The target is the phosphatase NudJ from Alteromonadales.

Target sequence: MVRPHITVATVVEAQRRFLLVEEKIQGKVVFNQPAGHLKTDEDVVDGAKRELWEETGLDLSPQALTGIYLFDVPREDRSYLRFNFSLALDEPVGTAPRDPSIIRCHWLSLEQIRELDEERKLRSPLVLSSIVDYLKGHEYPLSILHRFLPATEPSL

Starting binder sequence: RELLRLRDPESGAVVEAYFESKYIKHDTGNAYYVVTYQAKSGEEVRFVYSEKDDDAWLNGQGNISEAEAESVERAVKNYFRRALQ

Everything said here about binding, structures and outcomes alike, comes from computational prediction rather than measurement.

## Round 1: K25E, D27I, V34M, N59Y

In the starting binder, the first reference, Lys25 forms a salt bridge with target Asp99 and a hydrogen bond with Ser101. Binder Asp27 rests on target His37, Val34 on target Pro100, and Asn59 hydrogen-bonds to the target backbone at Asp99 and Ile102. Swapping all four is computed to be highly unfavorable, and no reliable complex emerges. Placing a glutamate opposite Asp99 could cause repulsion, but the swaps cannot be judged separately.

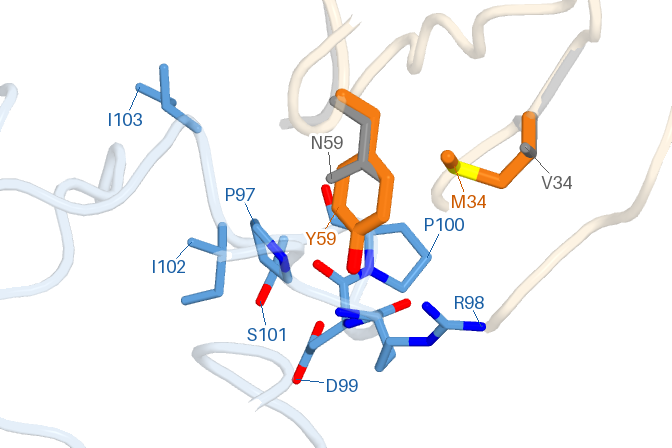
N59Y and V34M, overlaid on the reference pose near target Pro97 to Ile103, with old side chains gray, new ones orange and target residues blue. Each close-up shows one of several predicted models, with close polar atoms joined by dashes; the description keeps to bonds found in a majority of the models.

## Round 2: Y32E, V34I

Tyr32 and Val34 share the binder's third strand and both lie against target Pro100, with Tyr32 also reaching Ser101. The variant underperforms badly in silico and has no dependable pose. A charged glutamate is probably a poor cover for a proline ring, though the larger isoleucine may also crowd it.

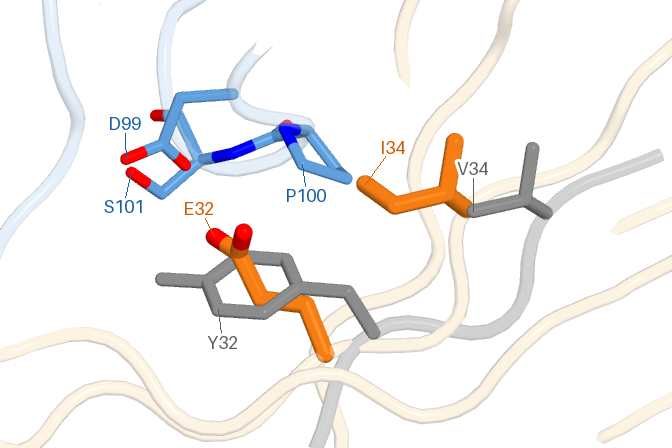
Y32E and V34I, overlaid on the reference pose beside target Asp99, Pro100 and Ser101.

## Round 3: S11D, N59Q

Both swaps fall in binder loops. Ser11 has no lasting contact with the target, whereas Asn59 bonds to the backbone of target Asp99 and Ile102. The pair is expected to help greatly, and both are carried into the new reference.

Asp11 stays off the interface. Gln59 keeps the asparagine's bonds, while its neighbors Leu58 and Gly60 gain backbone hydrogen bonds to target Arg104. Glutamine offers the same amide on a side chain one carbon longer, which may let the loop settle better, although this round cannot divide the credit.

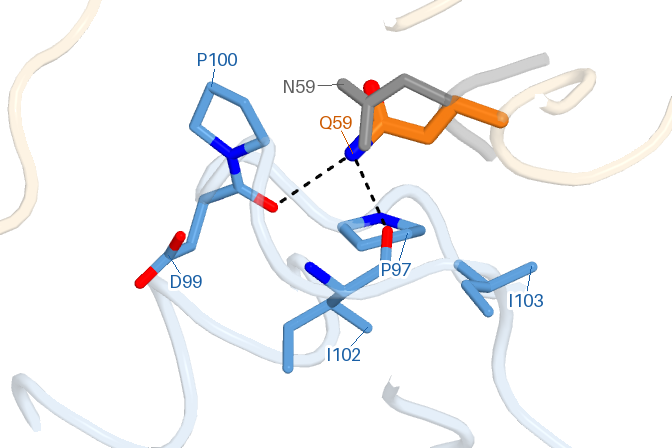
N59Q among target Pro97, Asp99, Pro100, Ile102 and Ile103.

## Round 4: G12D, E43D

Neither Gly12, on the binder's second strand, nor Glu43, on its fourth, holds a contact with the target. The computed result is essentially neutral, so the reference stands. The new aspartates also stay clear of the target, which probably explains the indifference.

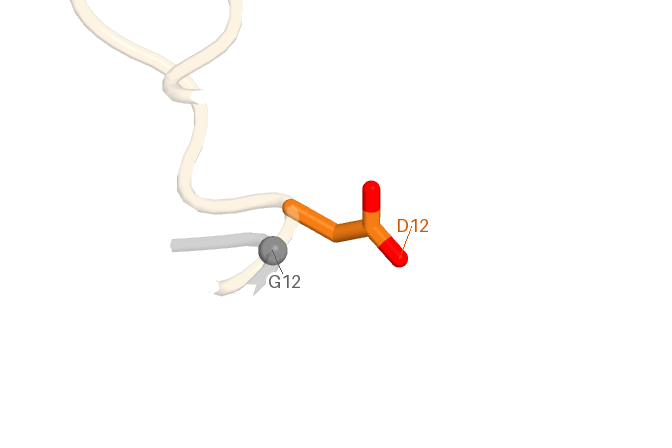
G12D, with no target residue near enough to draw.

## Round 5: K25L, R46K, D55L, L58I

Binder Lys25 and Asp55 form salt bridges with target Asp99 and Lys24, respectively. Arg46 grazes target Pro97 and Arg98, and Leu58 bonds through its backbone to target Arg104. These swaps are expected to hurt severely, and the binder finds no convincing placement. Leucine can sustain neither salt bridge, a plausible cause that remains entangled with the two milder swaps.

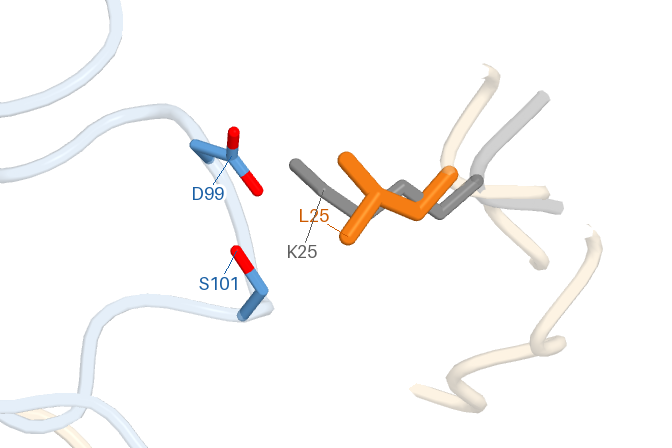
K25L beside target Asp99 and Ser101.

## Round 6: R7E, K40D, W57Y, A67E

Of these binder residues, only Trp57, on the fifth strand, engages the target, lying against Lys24 and Ile103. Arg7, Lys40 and Ala67 sit in a strand, a loop and a helix away from the interface. The variant outperforms the reference in silico and replaces it, bringing all four swaps along.

Tyr57 gives up target Lys24, stays on Ile103 and adds a hydrogen bond to the backbone of Pro100. A ring tipped with a hydroxyl seems suited to this mix of nonpolar surface and exposed backbone. The other swaps make the binder more negative, however, and may also contribute.

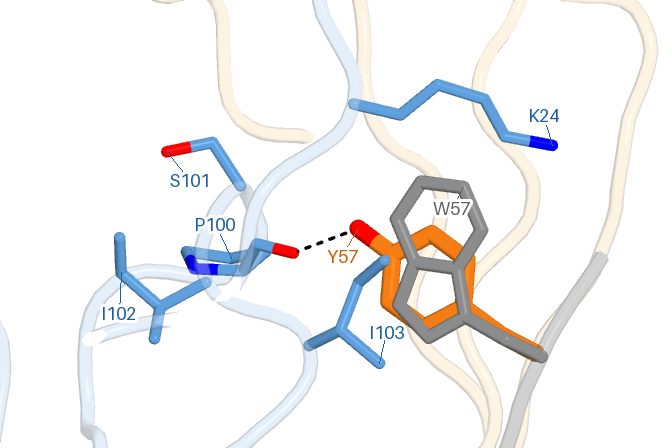
W57Y with target Lys24 and Pro100 to Ile103.

## Round 7: P9D, Q61N

Pro9 lies in a binder loop away from the target, and Gln61 only brushes target Arg104 and Cys105. The swaps make no appreciable difference in silico and are not kept. Asp9 gains no partner and Asn61 is as peripheral as the glutamine, suggesting that little depends on these side chains.

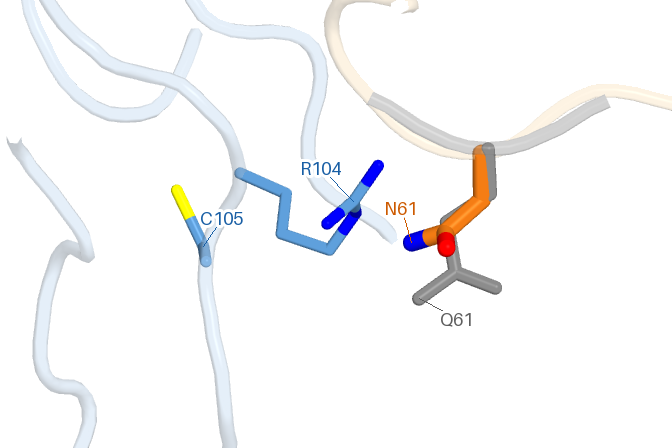
Q61N near target Arg104 and Cys105.

## Round 8: Y23I, D27E, Y32L, G60N

In the reference, binder Tyr23 covers target Asp99 and Pro100, Tyr32 covers Pro100 and Ser101, and Asp27 just reaches His37. Binder Gly60 makes backbone hydrogen bonds to target Ile103 and Arg104. The combination is computed to be very unfavorable, leaving the pose uncertain. Removing both rings from the proline while adding a side chain at a close backbone pairing may be more than the interface can absorb.

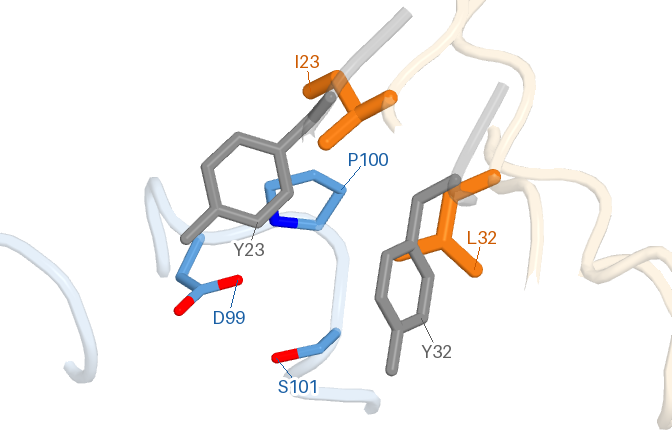
Y32L and Y23I around target Asp99, Pro100 and Ser101.

## Round 9: Y23F, R46S, D55N, L58V

Binder Tyr23 lies on target Asp99 and Pro100, while Arg46 skims Pro97, Arg98 and Pro100. Binder Asp55 pairs with target Lys24, and Leu58 bonds to Arg104. In silico, the variant underperforms by a wide margin.

Phe23 and Val58 preserve the old contacts, but Ser46 no longer reaches the target and Asn55 only grazes Lys24. Binder Gln59 also leaves target Pro97, on which it rests in the reference. A new bond from Gln61 to the backbone of target Cys105 does not compensate. Losing the salt bridge is a reasonable, though unisolated, explanation.

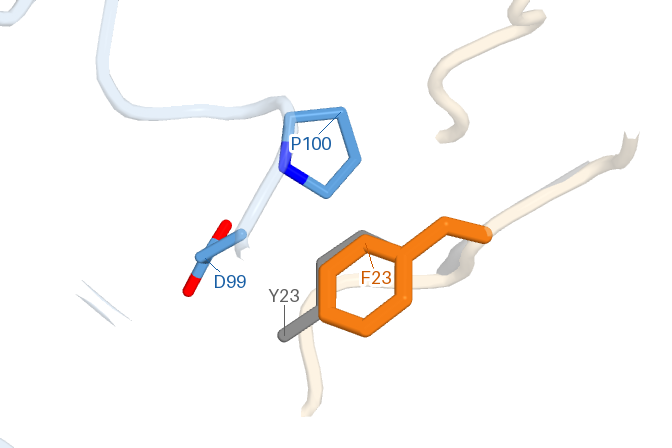
Y23F against target Asp99 and Pro100.

## Round 10: V15L, Q59N

Val15, on the binder's second strand, has no target partner. Gln59 rests on target Pro97 and bonds to the backbone of Asp99 and Ile102. This pair is expected to hurt substantially.

Leu15 remains off the interface, and Asn59 retains only the bond to Ile102. Binder Leu58 and Gly60 lose their bonds to target Arg104, and binder Arg46 comes close to the like charge of target Arg98. Losing what round 3 gained suggests that the amide's reach matters.

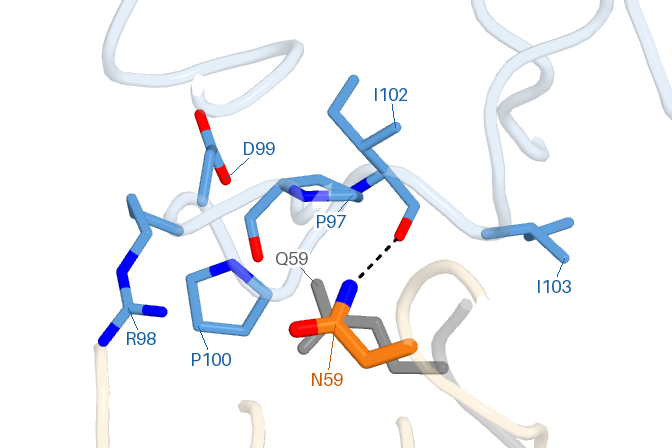
Q59N beside target Pro97 to Pro100, Ile102 and Ile103.

## Round 11: Y23F, K25H

These neighbors on the binder's second strand face the same target loop, Tyr23 at Asp99 and Pro100, and Lys25 at Asp99 and Ser101. The swaps are computed to be strongly unfavorable, with no trustworthy pose. Because Phe23 keeps its contacts in round 9, suspicion leans toward histidine, which is shorter than lysine and mostly uncharged.

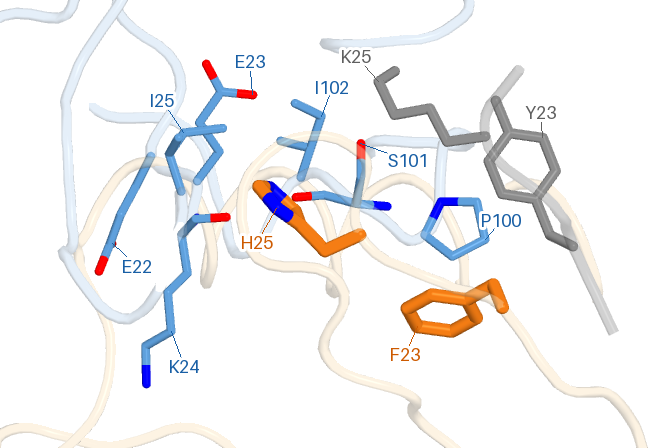
Y23F and K25H, overlaid on the reference pose near target Glu22 to Ile25 and Pro100 to Ile102.

## Round 12: Y32L, L58F

Binder Tyr32 lies over target Pro100 and Ser101, and Leu58 uses its backbone to bond to target Arg104. The variant underperforms in silico and is set aside. Leu32 and Phe58 both keep those contacts, but binder Tyr23 loses touch with target Asp99. Leucine may support the neighboring ring less well than tyrosine does, though an effect of Phe58 cannot be excluded.

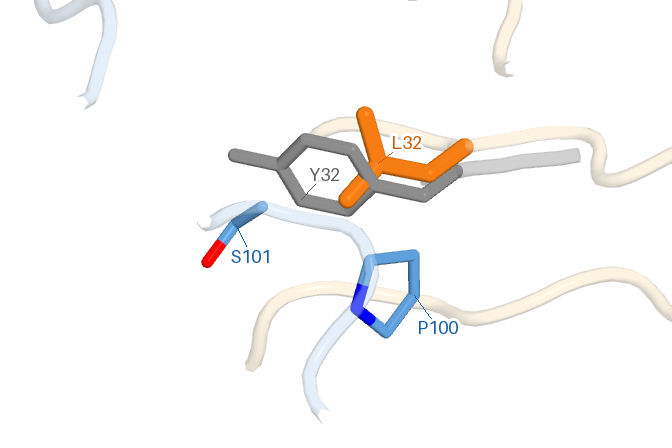
Y32L against target Pro100 and Ser101.

## Round 13: D27E, G60Y

Binder Asp27 makes glancing contact with target His37, while Gly60 hydrogen-bonds through its backbone to target Ile103 and Arg104. The change is computed to be unfavorable. Glu27 remains marginal, and Tyr60 leans on target Ala96 but loses the glycine's bonds. Having no side chain probably lets glycine approach the target strand closely, an advantage the new packing does not appear to replace.

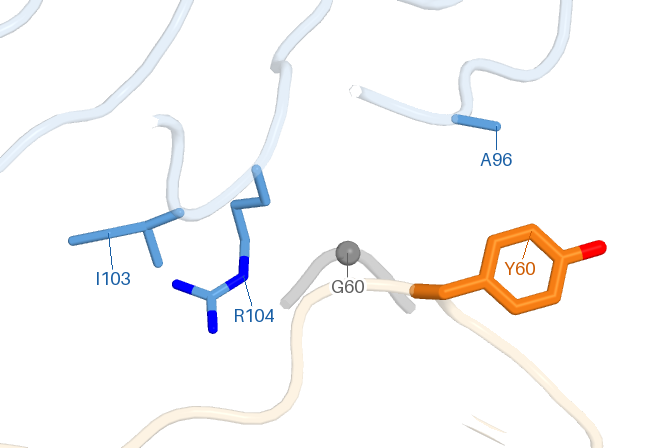
G60Y with target Ala96, Ile103 and Arg104.

## Round 14: Q59N, E67A

Binder Gln59 spans target Pro97, Asp99 and Ile102, whereas helical Glu67 has no target contact. Restoring the starting residues at both positions is expected to hurt considerably. Ala67 touches no target residue, Asn59 again holds only Ile102, and binder Gly60 loses its bond to target Arg104. A similar result to round 10, with a different accompanying swap, strengthens the inference that glutamine's length matters.

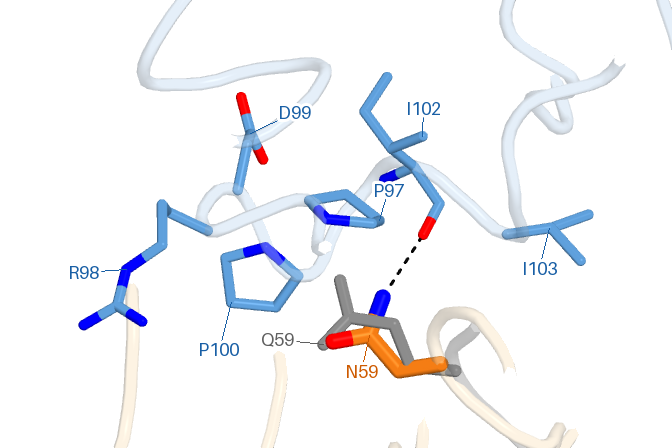
Q59N near target Pro97, Asp99 and Ile102.

## Round 15: K25H, Q59L

Both binder residues engage target Asp99, Lys25 through charge and Gln59 through the target's backbone. They also bond to target Ser101 and Ile102, respectively. The variant falls far short of the reference in silico, and its placement is unresolved. Leucine's side chain cannot form hydrogen bonds and histidine is a poor partner for a salt bridge, so either could be responsible.

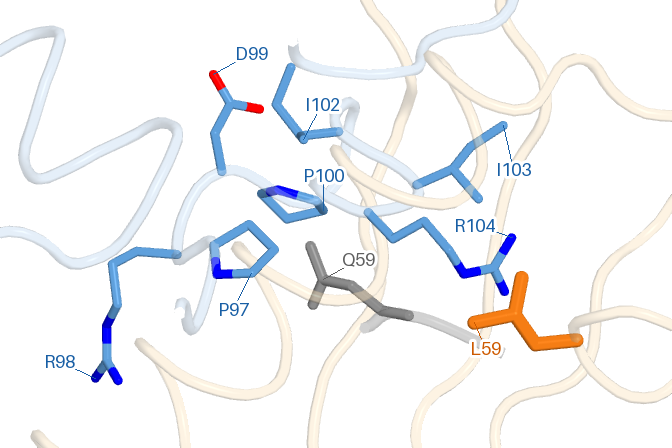
Q59L, overlaid on the reference pose among target Pro97 to Pro100 and Ile102 to Arg104.

## Round 16: D53S, Q59R

Asp53, in a binder loop, lies against target Lys24 and bonds to the backbone of Gly27. Gln59 bonds to the target backbone at Asp99 and Ile102. Together the swaps are computed to be deeply unfavorable.

Ser53 only skims target Lys24 and Gln26. Arg59 bonds instead to the backbone of target Pro97 and Arg98 and rests on Pro100. Binder Lys25 stops packing against target Ser101, and Leu58 loses its bond to Arg104. Arginine may overshoot the site that glutamine fits, while serine weakens a separate anchor.

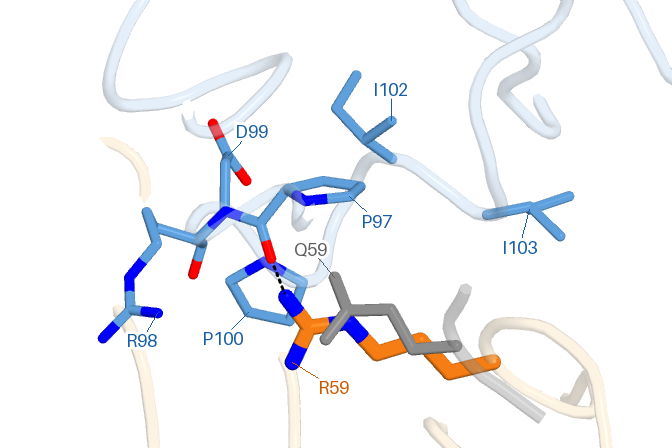
Q59R with target Pro97 to Pro100, Ile102 and Ile103.

## Round 17: Y32A, Y57F

Binder Tyr32 covers target Pro100 and Ser101, while Tyr57 bonds to the Pro100 backbone and lies on Ile103. These swaps are expected to hurt sharply, and no credible complex is predicted. Alanine removes a ring and phenylalanine a hydroxyl, so the hold on Pro100 probably weakens from both sides.

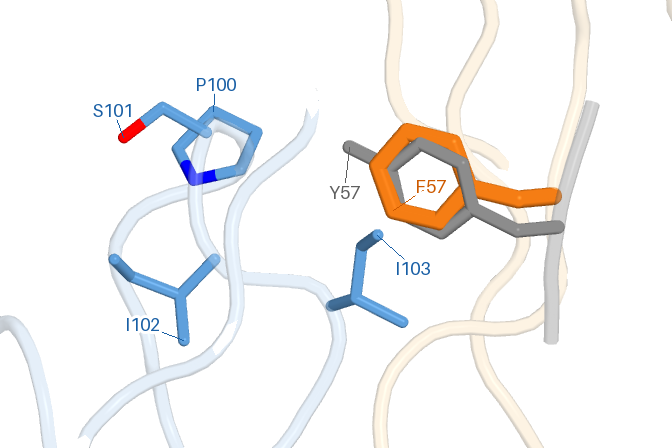
Y57F beside target Pro100 to Ile103.

## Round 18: Y32F, R46K, D55K, Q59Y

Binder Tyr32, Arg46 and Gln59 all border the target loop around Pro100, Arg46 only lightly, and Asp55 pairs with target Lys24. The variant underperforms heavily in silico, without a settled pose. Lys55 would face a like charge and Tyr59 would replace a slender amide with a bulky ring. Either could obscure the effect of the two conservative swaps.

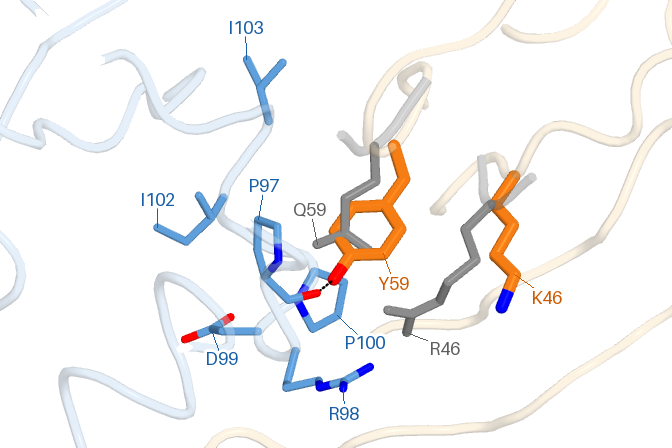
Q59Y and R46K near target Pro97 to Pro100, Ile102 and Ile103.

## What the target favors

The best design is the reference from round 6, carrying R7E, S11D, K40D, W57Y, N59Q and A67E. It far outperforms the starting binder in silico, and its interface is predicted with confidence.

Final binder sequence: RELLRLEDPEDGAVVEAYFESKYIKHDTGNAYYVVTYQADSGEEVRFVYSEKDDDAYLQGQGNISEEEAESVERAVKNYFRRALQ

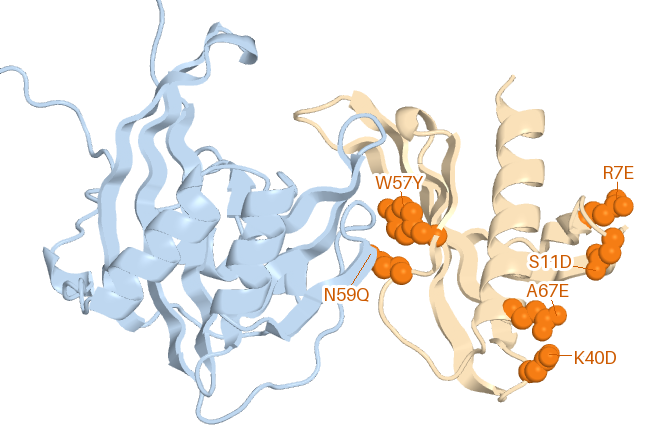
The final complex, with the target pale blue, the binder pale orange and side chains that differ from the start as orange spheres.

The predictions favor a binder that surrounds target Pro100 with rings and small nonpolar side chains: Tyr23, Tyr32, Val34 and Val48. Binder Tyr57 adds a hydroxyl for that proline's backbone and a ring for target Ile103. Complementary charges flank this patch, with binder Lys25 meeting target Asp99, and binder Asp53 and Asp55 beside target Lys24. The best-supported preference is glutamine at binder position 59, whose amide reaches the target backbone at Asp99 and Ile102 while the backbones of Leu58 and Gly60 engage the adjoining target strand.

The predictions disfavor variants that shorten, enlarge or strip the amide from Gln59, give Gly60 a side chain, shrink the rings around Pro100, or neutralize or reverse either salt bridge. The peripheral swaps tried at binder positions 9, 12, 43 and 61 appear tolerated. Since every round combines swaps, these preferences are inferences from recurring patterns.